Scientist: The target is a GGDEF domain-containing protein, with this sequence: MSDNPEFSHSPDFSHNGIRDDLTHSVAPPLFYLHVDRMIAGCMRNGHPFSLIDFTLPSDGTSQQVLDLAHSISLSMRKEDLCGRLGRYQFNVALGGDIRAGQELCKRVRASLLSEVTTHSAQWEKGESALDLFYRLDQLSEI

The starting design is a minibinder of 66 residues: PEELFLRYVAKQAKERGIPGEFSELEIEIIKLADDEYIVKFKALNEDSGEYVYLEYPATKKFVDLL

Here is the predicted structure of the unmutated complex.
């Protein structure tokens, strides 16, 4: 078992609260803290905010995870935030509307050879960060 | 962001085969050295009544945000 390449090739998912060890994307604890702040700012100033989910198939490799992280990094703006929230899952927090999120998805897909599933949800004024994540989760289940 | 940290716990627990709703988040911070900490999340699985524990190493930079 220990010498089976496939057994050892599930992507690792570990972090230090700030950065993911594999991809150096933002780790979940920091991502969640920042999203709360970004939404609070958007509530005050009325700017649009969206979350985008990028999910690889559950048989994805470490290289495919690295490739996705790299594609997102190249495609997003410097003020956007990309977090690795699970073994196969990235979210981008984007100061923009749903169309900006869909354009990001197009740019990311254009640079990937592997399959990725994407969903986007635009923050609606007055909803909490948790409400927004819930809506995004519901899209992923359908 | 307690609700979002519970989301993190739920996702990690599901990876371990422990699905369900979680509540009662507790965060413990253990200092090992000047810039070396362990952050421990503890949460109640509402479905089983059992506690789930997650921990990760952290730097002072992260700990100061909590």
């Amino acid at each position: 078992m220990s010498d089976n390449p496939e057994f050892s090739h599930s992507p690792d998912f570990s972090h230090n609260g700030i950065r993911d060890d594999l991809t150096h994307s933002v780790a979940p604890p920091l991502f969640y803290l920042h999203v709360d702040r970004m939404i609070a700012g958007c509530m005050r100033n009325g700017h649009p905010f969206s979350l985008i989910d990028f999910t690889l198939p559950s048989d994805g490799t470490s290289q495919q995870v690295l490739d996705l992280a790299h594609s997102i990094s190249l495609s997003m703006r410097k003020e956007d935030l990309c977090g690795r929230l699970g073994r196969y899952q990235f979210n981008v927090a984007l100061g923009g509307d749903i169309r900006a999120g869909q354009e990001l998805c197009k740019r990311v897909r254009a640079s990937l050879l592997s399959e990725v599933t994407t969903h986007s949800a635009q923050w609606e004024k007055g909803e909490s960060a948790l409400d927004l994540f819930y809506r995004l989760d519901q899209l992923s289940e359908i | 962001p307690e609700e979002l940290f519970l989301r993190y716990v739920a996702k990690q627990a599901k990876e371990r085969g422990i699905p369900g709703e979680f509540s009662e988040l507790e965060i413990e911070i253990i200092k090992l050295a000047d810039d070396e900490y362990i952050v421990k999340f503890k949460a109640l699985n509402e479905d089983s009544g059992e506690y789930v524990y997650l921990e990760y190493p952290a730097t002072k930079k992260f700990v100061d945000l909590l």

All structures and binding effects discussed here are predicted by computation rather than measured in a laboratory.

What does the edit E15A do in the binder's first helix?

Colleague: Predicted affinity decreases. The glutamate forms a salt bridge with R87 in a target loop, whereas alanine, short and uncharged, makes no lasting contact with the target. Losing that charge pair is the likely cost, and the starting sequence remains the working design.

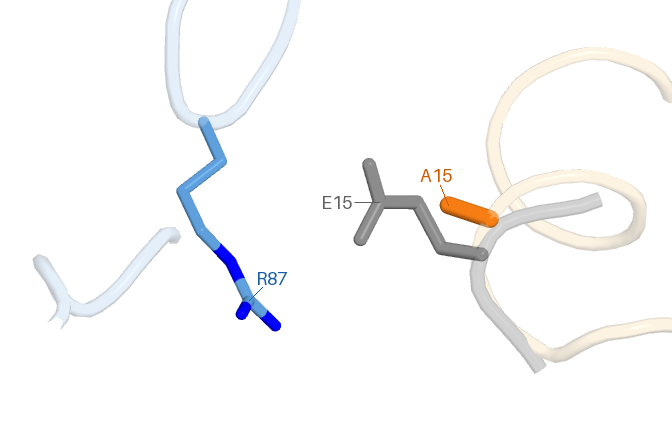
Binder edit E15A beside target R87, with the old side chain in gray, the new one in orange and the target residue in blue. Here and below, any dashes link polar atoms that lie close in one sampled model; a bond that most other predictions lack is treated as absent in the text.

Scientist: What about K61L, in the second helix?

Colleague: The predicted effect is positive. Both lysine and leucine rest against target I18, but leucine probably makes a better partner for that nonpolar side chain because it brings no charge. Elsewhere, binder P1 gains a contact with target D36. This variant becomes the working design.

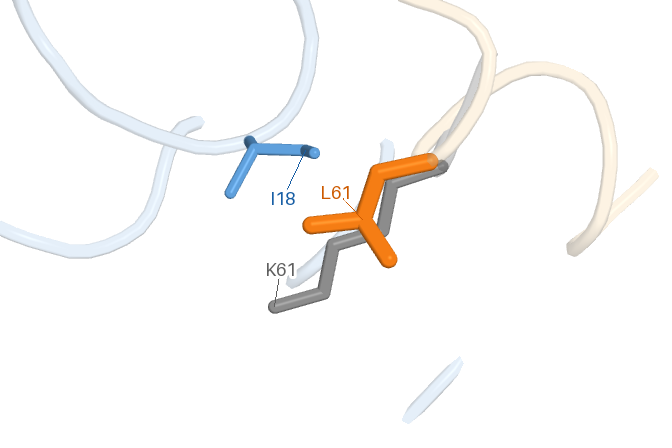
Binder edit K61L beside target I18.

Scientist: How does A58D, in the third strand, fare?

Colleague: It is predicted to be strongly deleterious. The alanine only grazes target N16, and the aspartate variant cannot be placed reliably on the target, so its contacts are unknown. A larger, charged group may be hard to accommodate here. The working design keeps A58.

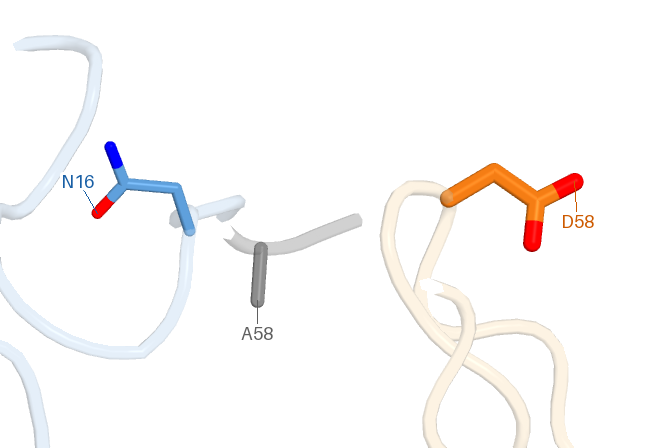
Binder edit A58D near target N16, with the variant superimposed on the earlier design's pose.

Scientist: And R7W, back in the first helix?

Colleague: Predicted affinity is about unchanged. The arginine lies against target Y32 and F133, hydrogen-bonds to Y32 and forms a salt bridge with D137. Tryptophan gives up those polar bonds and spreads over target Y32, L130, F133, Y134 and D137.

Its neighbours shift too. Binder K11 leaves target L85 and Q89 for a salt bridge with D137, binder K14 pairs with target E141, and binder Y8 reaches target P29, while binder E15 loses target R87. The gains and losses seem to cancel, and the edit is not kept.

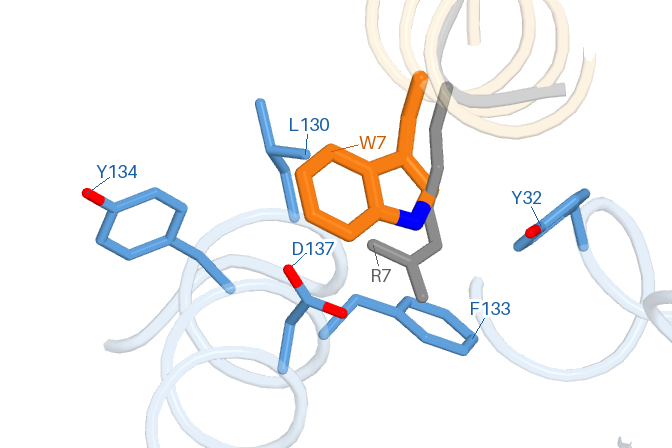
Binder edit R7W with target Y32, L130, F133, Y134 and D137.

Scientist: What happens with Q12F, further along that helix?

Colleague: Predicted affinity decreases sharply. The glutamine sits against target F13, and although two aromatic rings can pair well, the new phenylalanine finds no stable target contact. Binder Y8 gains target P29, but binder P1 loses target D36. The rigid ring may be unable to lie where the flexible glutamine does, and Q12 stays.

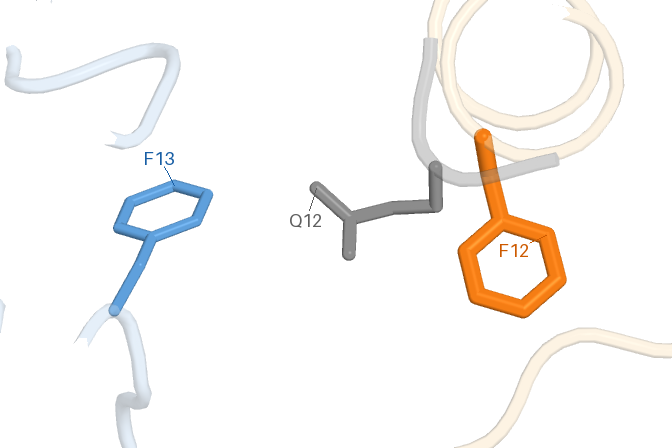
Binder edit Q12F beside target F13.

Scientist: What does R7K do?

Colleague: The predicted effect is strongly negative, so R7 stays. Lysine keeps the salt bridge to target D137 and touches L130 and F133, but loses both the hydrogen bond and the packing with target Y32. The bridge from binder E15 to target R87 also goes. Tryptophan loses that bridge and the hydrogen bond too, yet still covers Y32, so contact with this ring may be part of what separates the two variants.

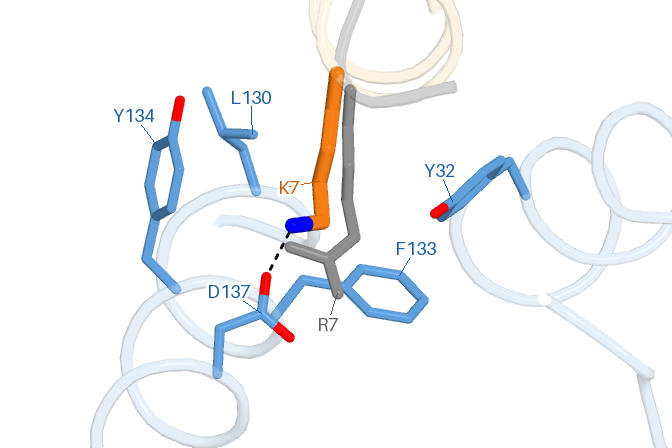
Binder edit R7K with target Y32, L130, F133, Y134 and D137.

Scientist: How about A58G, in the third strand?

Colleague: Predicted affinity decreases greatly, and the edit is dropped. Glycine brushes target N16 much as alanine does, and binder T59 even gains a contact with that residue, so the contacts do not explain the result. Glycine may loosen the strand. Taken with the aspartate variant, this suggests that the position suits a small, uncharged side chain that steadies the backbone.

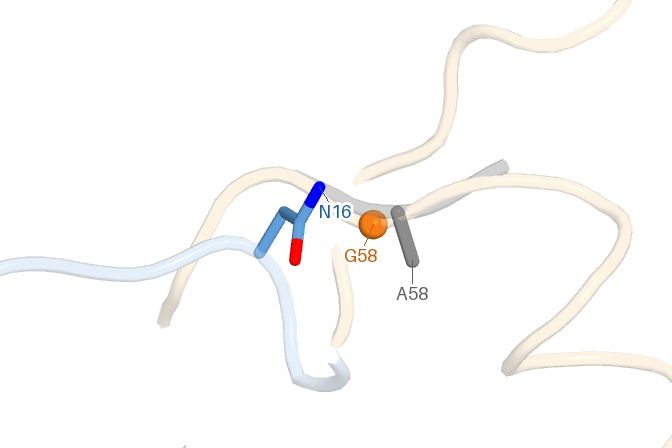
Binder edit A58G near target N16.

Scientist: And Y56Q, on the same strand?

Colleague: It is predicted to be highly deleterious. The tyrosine lies along the target loop at H15, N16 and G17 and also reaches P29 in a target helix. With glutamine, no dependable bound arrangement emerges. The broad ring probably spans loop and helix in a way a slimmer polar side chain cannot, and Y56 is retained.

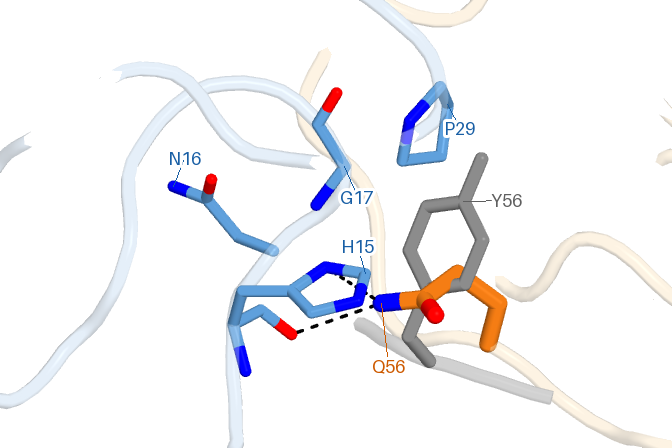
Binder edit Y56Q with target H15, N16, G17 and P29.

Scientist: What is the effect of F62Y, in the second helix?

Colleague: The predicted effect is negative and large. Tyrosine meets the same target residues as phenylalanine, G17, I18 and P29, but binder Q12 loses target F13 and binder Y56 loses target N16. The added hydroxyl may sit poorly in this mostly nonpolar spot and disturb the fit along the target loop. F62 stays.

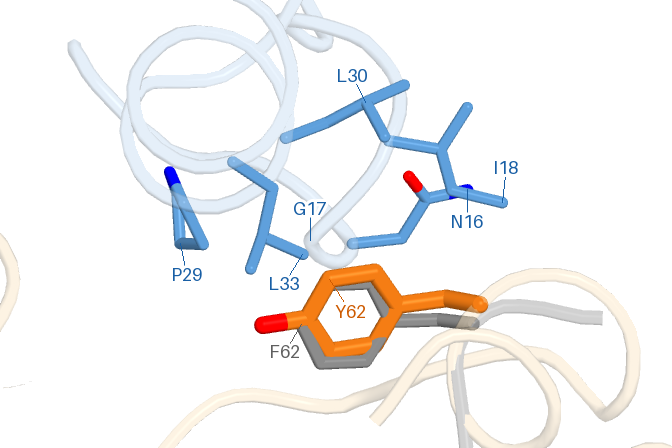
Binder edit F62Y with target N16, G17, I18, P29, L30 and L33.

Scientist: What about Y8F, in the first helix?

Colleague: Predicted affinity decreases steeply. The tyrosine sets its ring against target P28 and Y32 and hydrogen-bonds to target H15. Phenylalanine lacks only the hydroxyl, yet the variant has no trustworthy placement on the target. That points to the hydrogen bond as an important anchor, and the working design keeps Y8.

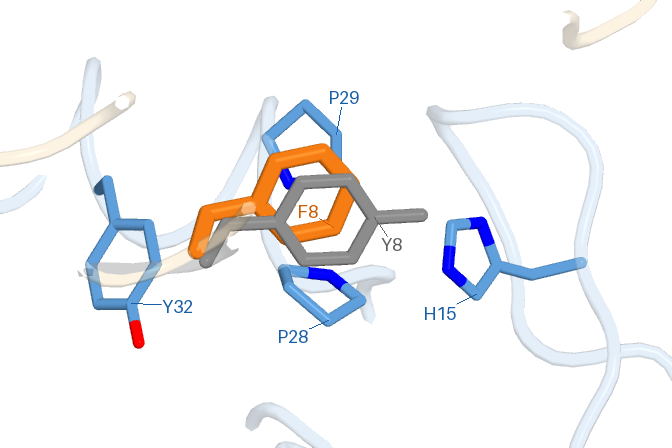
Binder edit Y8F with target H15, P28, P29 and Y32.

Scientist: How does E15Q compare with the working design?

Colleague: It is predicted to be strongly deleterious and is set aside. Glutamine has nearly the shape of glutamate but no charge, and the salt bridge gives way to glancing contacts with target F13 and R87. Binder F62 gains target L30. Both uncharged replacements at position 15 lower predicted affinity, which suggests that the charge matters, though the contacts do not show why the drop is larger here.

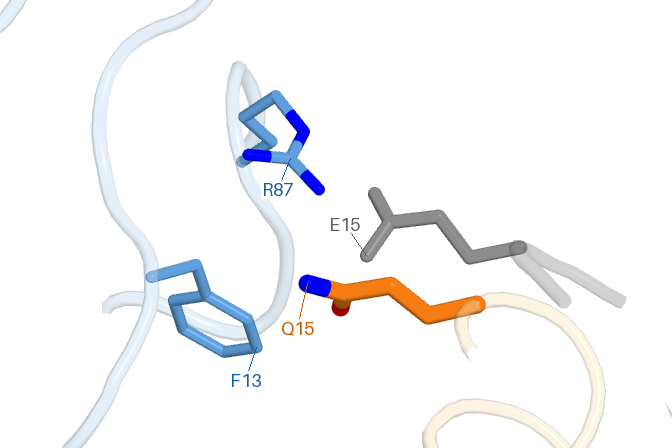
Binder edit E15Q with target F13 and R87.

Scientist: And Y56T, in the third strand?

Colleague: The predicted effect is strongly negative. Threonine generally suits strands, but it is probably too short to replace the tyrosine across target H15, N16, G17 and P29. As with glutamine, the bound arrangement is uncertain. Both variants are consistent with a need for a large ring, so Y56 remains.

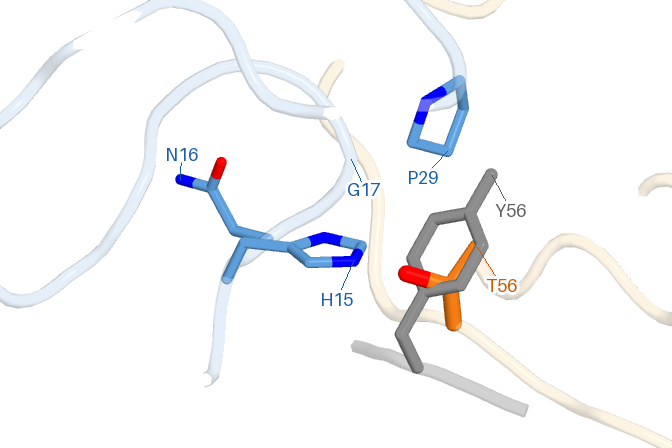
Binder edit Y56T with target H15, N16, G17 and P29.

Scientist: What does L4F do, near the start of the first helix?

Colleague: There is a large decrease in predicted affinity. The leucine nestles among Y32, D36, A129, L130 and F133, all in target helices. Phenylalanine is also hydrophobic, but this variant cannot be positioned with confidence. The pocket presumably fits a branched aliphatic side chain too closely to accept a bigger, flat ring. L4 stays.

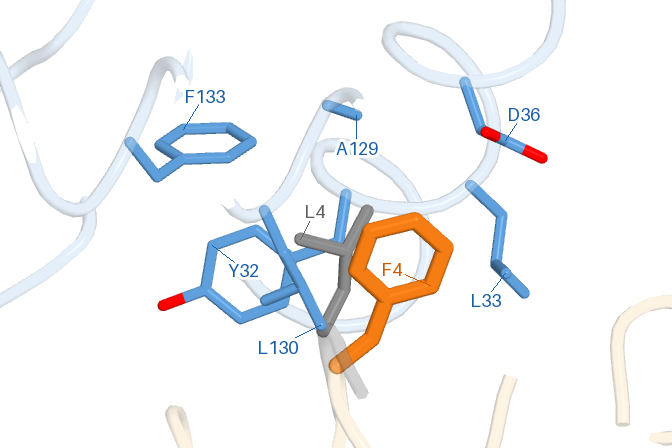
Binder edit L4F with target Y32, L33, D36, A129, L130 and F133.

Scientist: How about T59P, in the loop after the third strand?

Colleague: Predicted affinity increases. Threonine only skims target I18, whereas proline settles against both N16 and I18. Its ring offers a compact nonpolar surface and restricts the backbone, which may hold the binder's loop in a shape that matches the target's. This edit joins K61L in the working design.

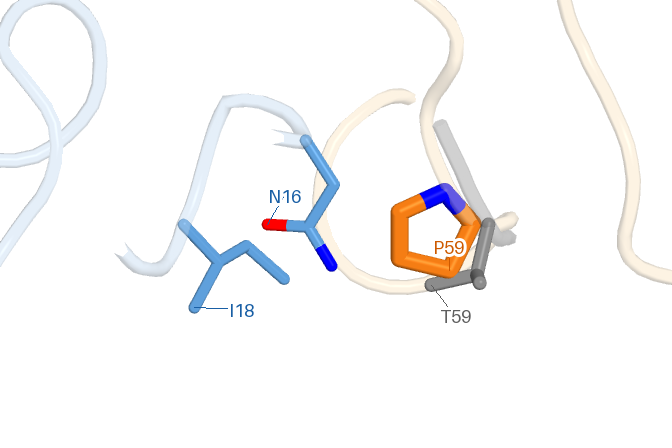
Binder edit T59P with target N16 and I18.

Scientist: What happens with E3V, in the first helix?

Colleague: It is predicted to be neutral. Valine leans on target L130 as glutamate does, while binder K11 loses its contact with target L85. The negative charge at position 3 appears dispensable, and a nonpolar replacement brings no evident gain. The edit is not carried forward.

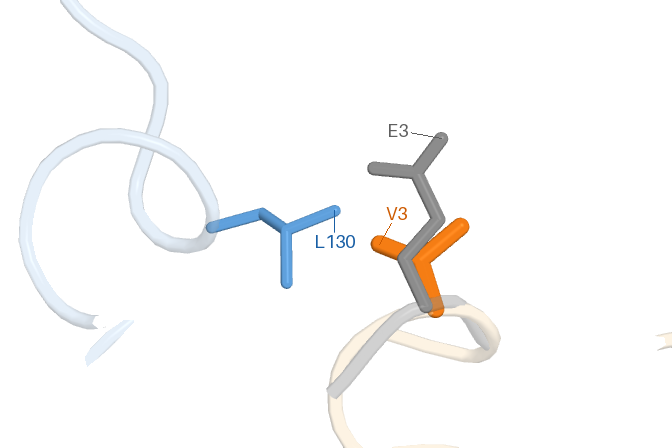
Binder edit E3V beside target L130.

Scientist: And F5L, in the same helix?

Colleague: The predicted effect is negative. Phenylalanine covers target P29 and L33, while leucine reaches only P29. Binder Y8 gains packing against target H15, but that apparently does not compensate. The reach of the ring seems useful on this hydrophobic patch, and F5 is retained.

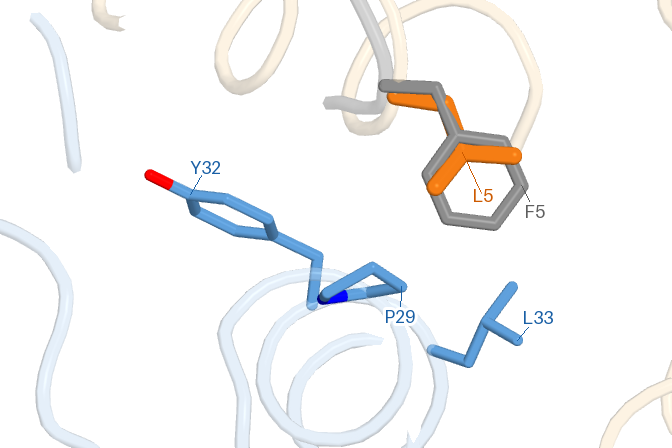
Binder edit F5L with target P29, Y32 and L33.

Scientist: What about L61Y, in the second helix?

Colleague: Predicted affinity stays about the same. Tyrosine rests on target I18 just as leucine does. Together with the earlier gain over lysine, this suggests that an uncharged, largely hydrophobic surface matters more here than its exact shape. The working design keeps L61.

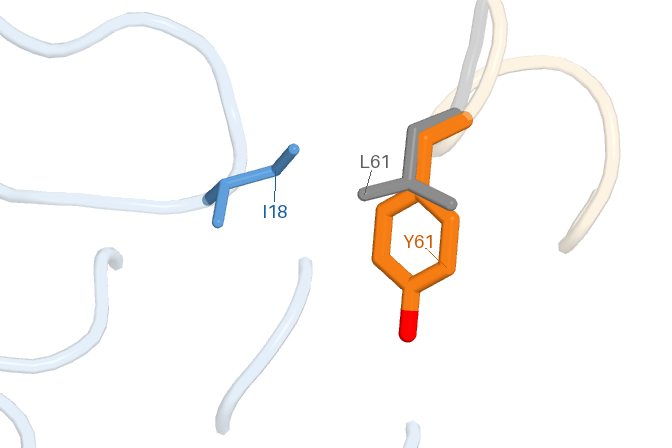
Binder edit L61Y beside target I18.

Scientist: Which design comes out best overall?

Colleague: It is the one carrying K61L and T59P. Its predicted affinity is far higher than that of the starting design, and its interface is modelled with confidence. Its sequence is: PEELFLRYVAKQAKERGIPGEFSELEIEIIKLADDEYIVKFKALNEDSGEYVYLEYPAPKLFVDLL

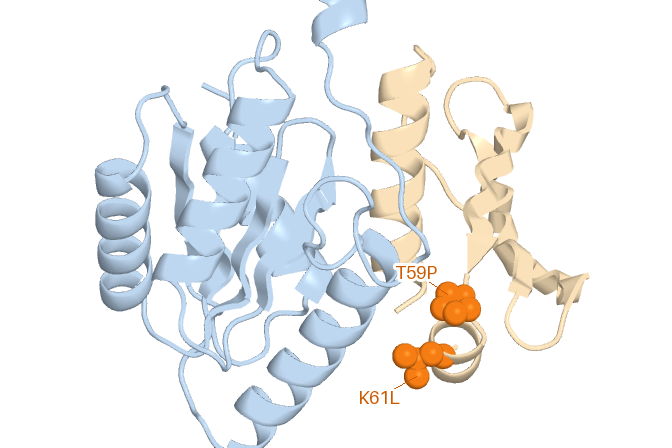
The whole final complex, with the target in pale blue, the binder in pale orange and the side chains that differ from the start as orange spheres.

Scientist: So what does this target want from a binder?

Colleague: On the binder's first helix, the predictions favor leucine at position 4 for the pocket around target Y32 and F133, phenylalanine at 5 across target P29 and L33, and tyrosine at 8 to hydrogen-bond with target H15. Position 7 suits a side chain that covers target Y32, either arginine or tryptophan. Glutamine at 12 meets target F13, and glutamate at 15 pairs with target R87, while position 3 accepts glutamate or valine.

Against the target loop from H15 to I18, they favor tyrosine at binder position 56, alanine at 58 and phenylalanine at 62. The predicted gains come around target I18, from proline at 59 and a hydrophobic residue at 61.

They argue against shrinking the rings at 5 and 56, putting phenylalanine at 4 or 12, neutralizing position 15, or using glycine or aspartate at 58. Even conservative edits, such as lysine at 7, removing the hydroxyl at 8 or adding one at 62, carry a large predicted cost.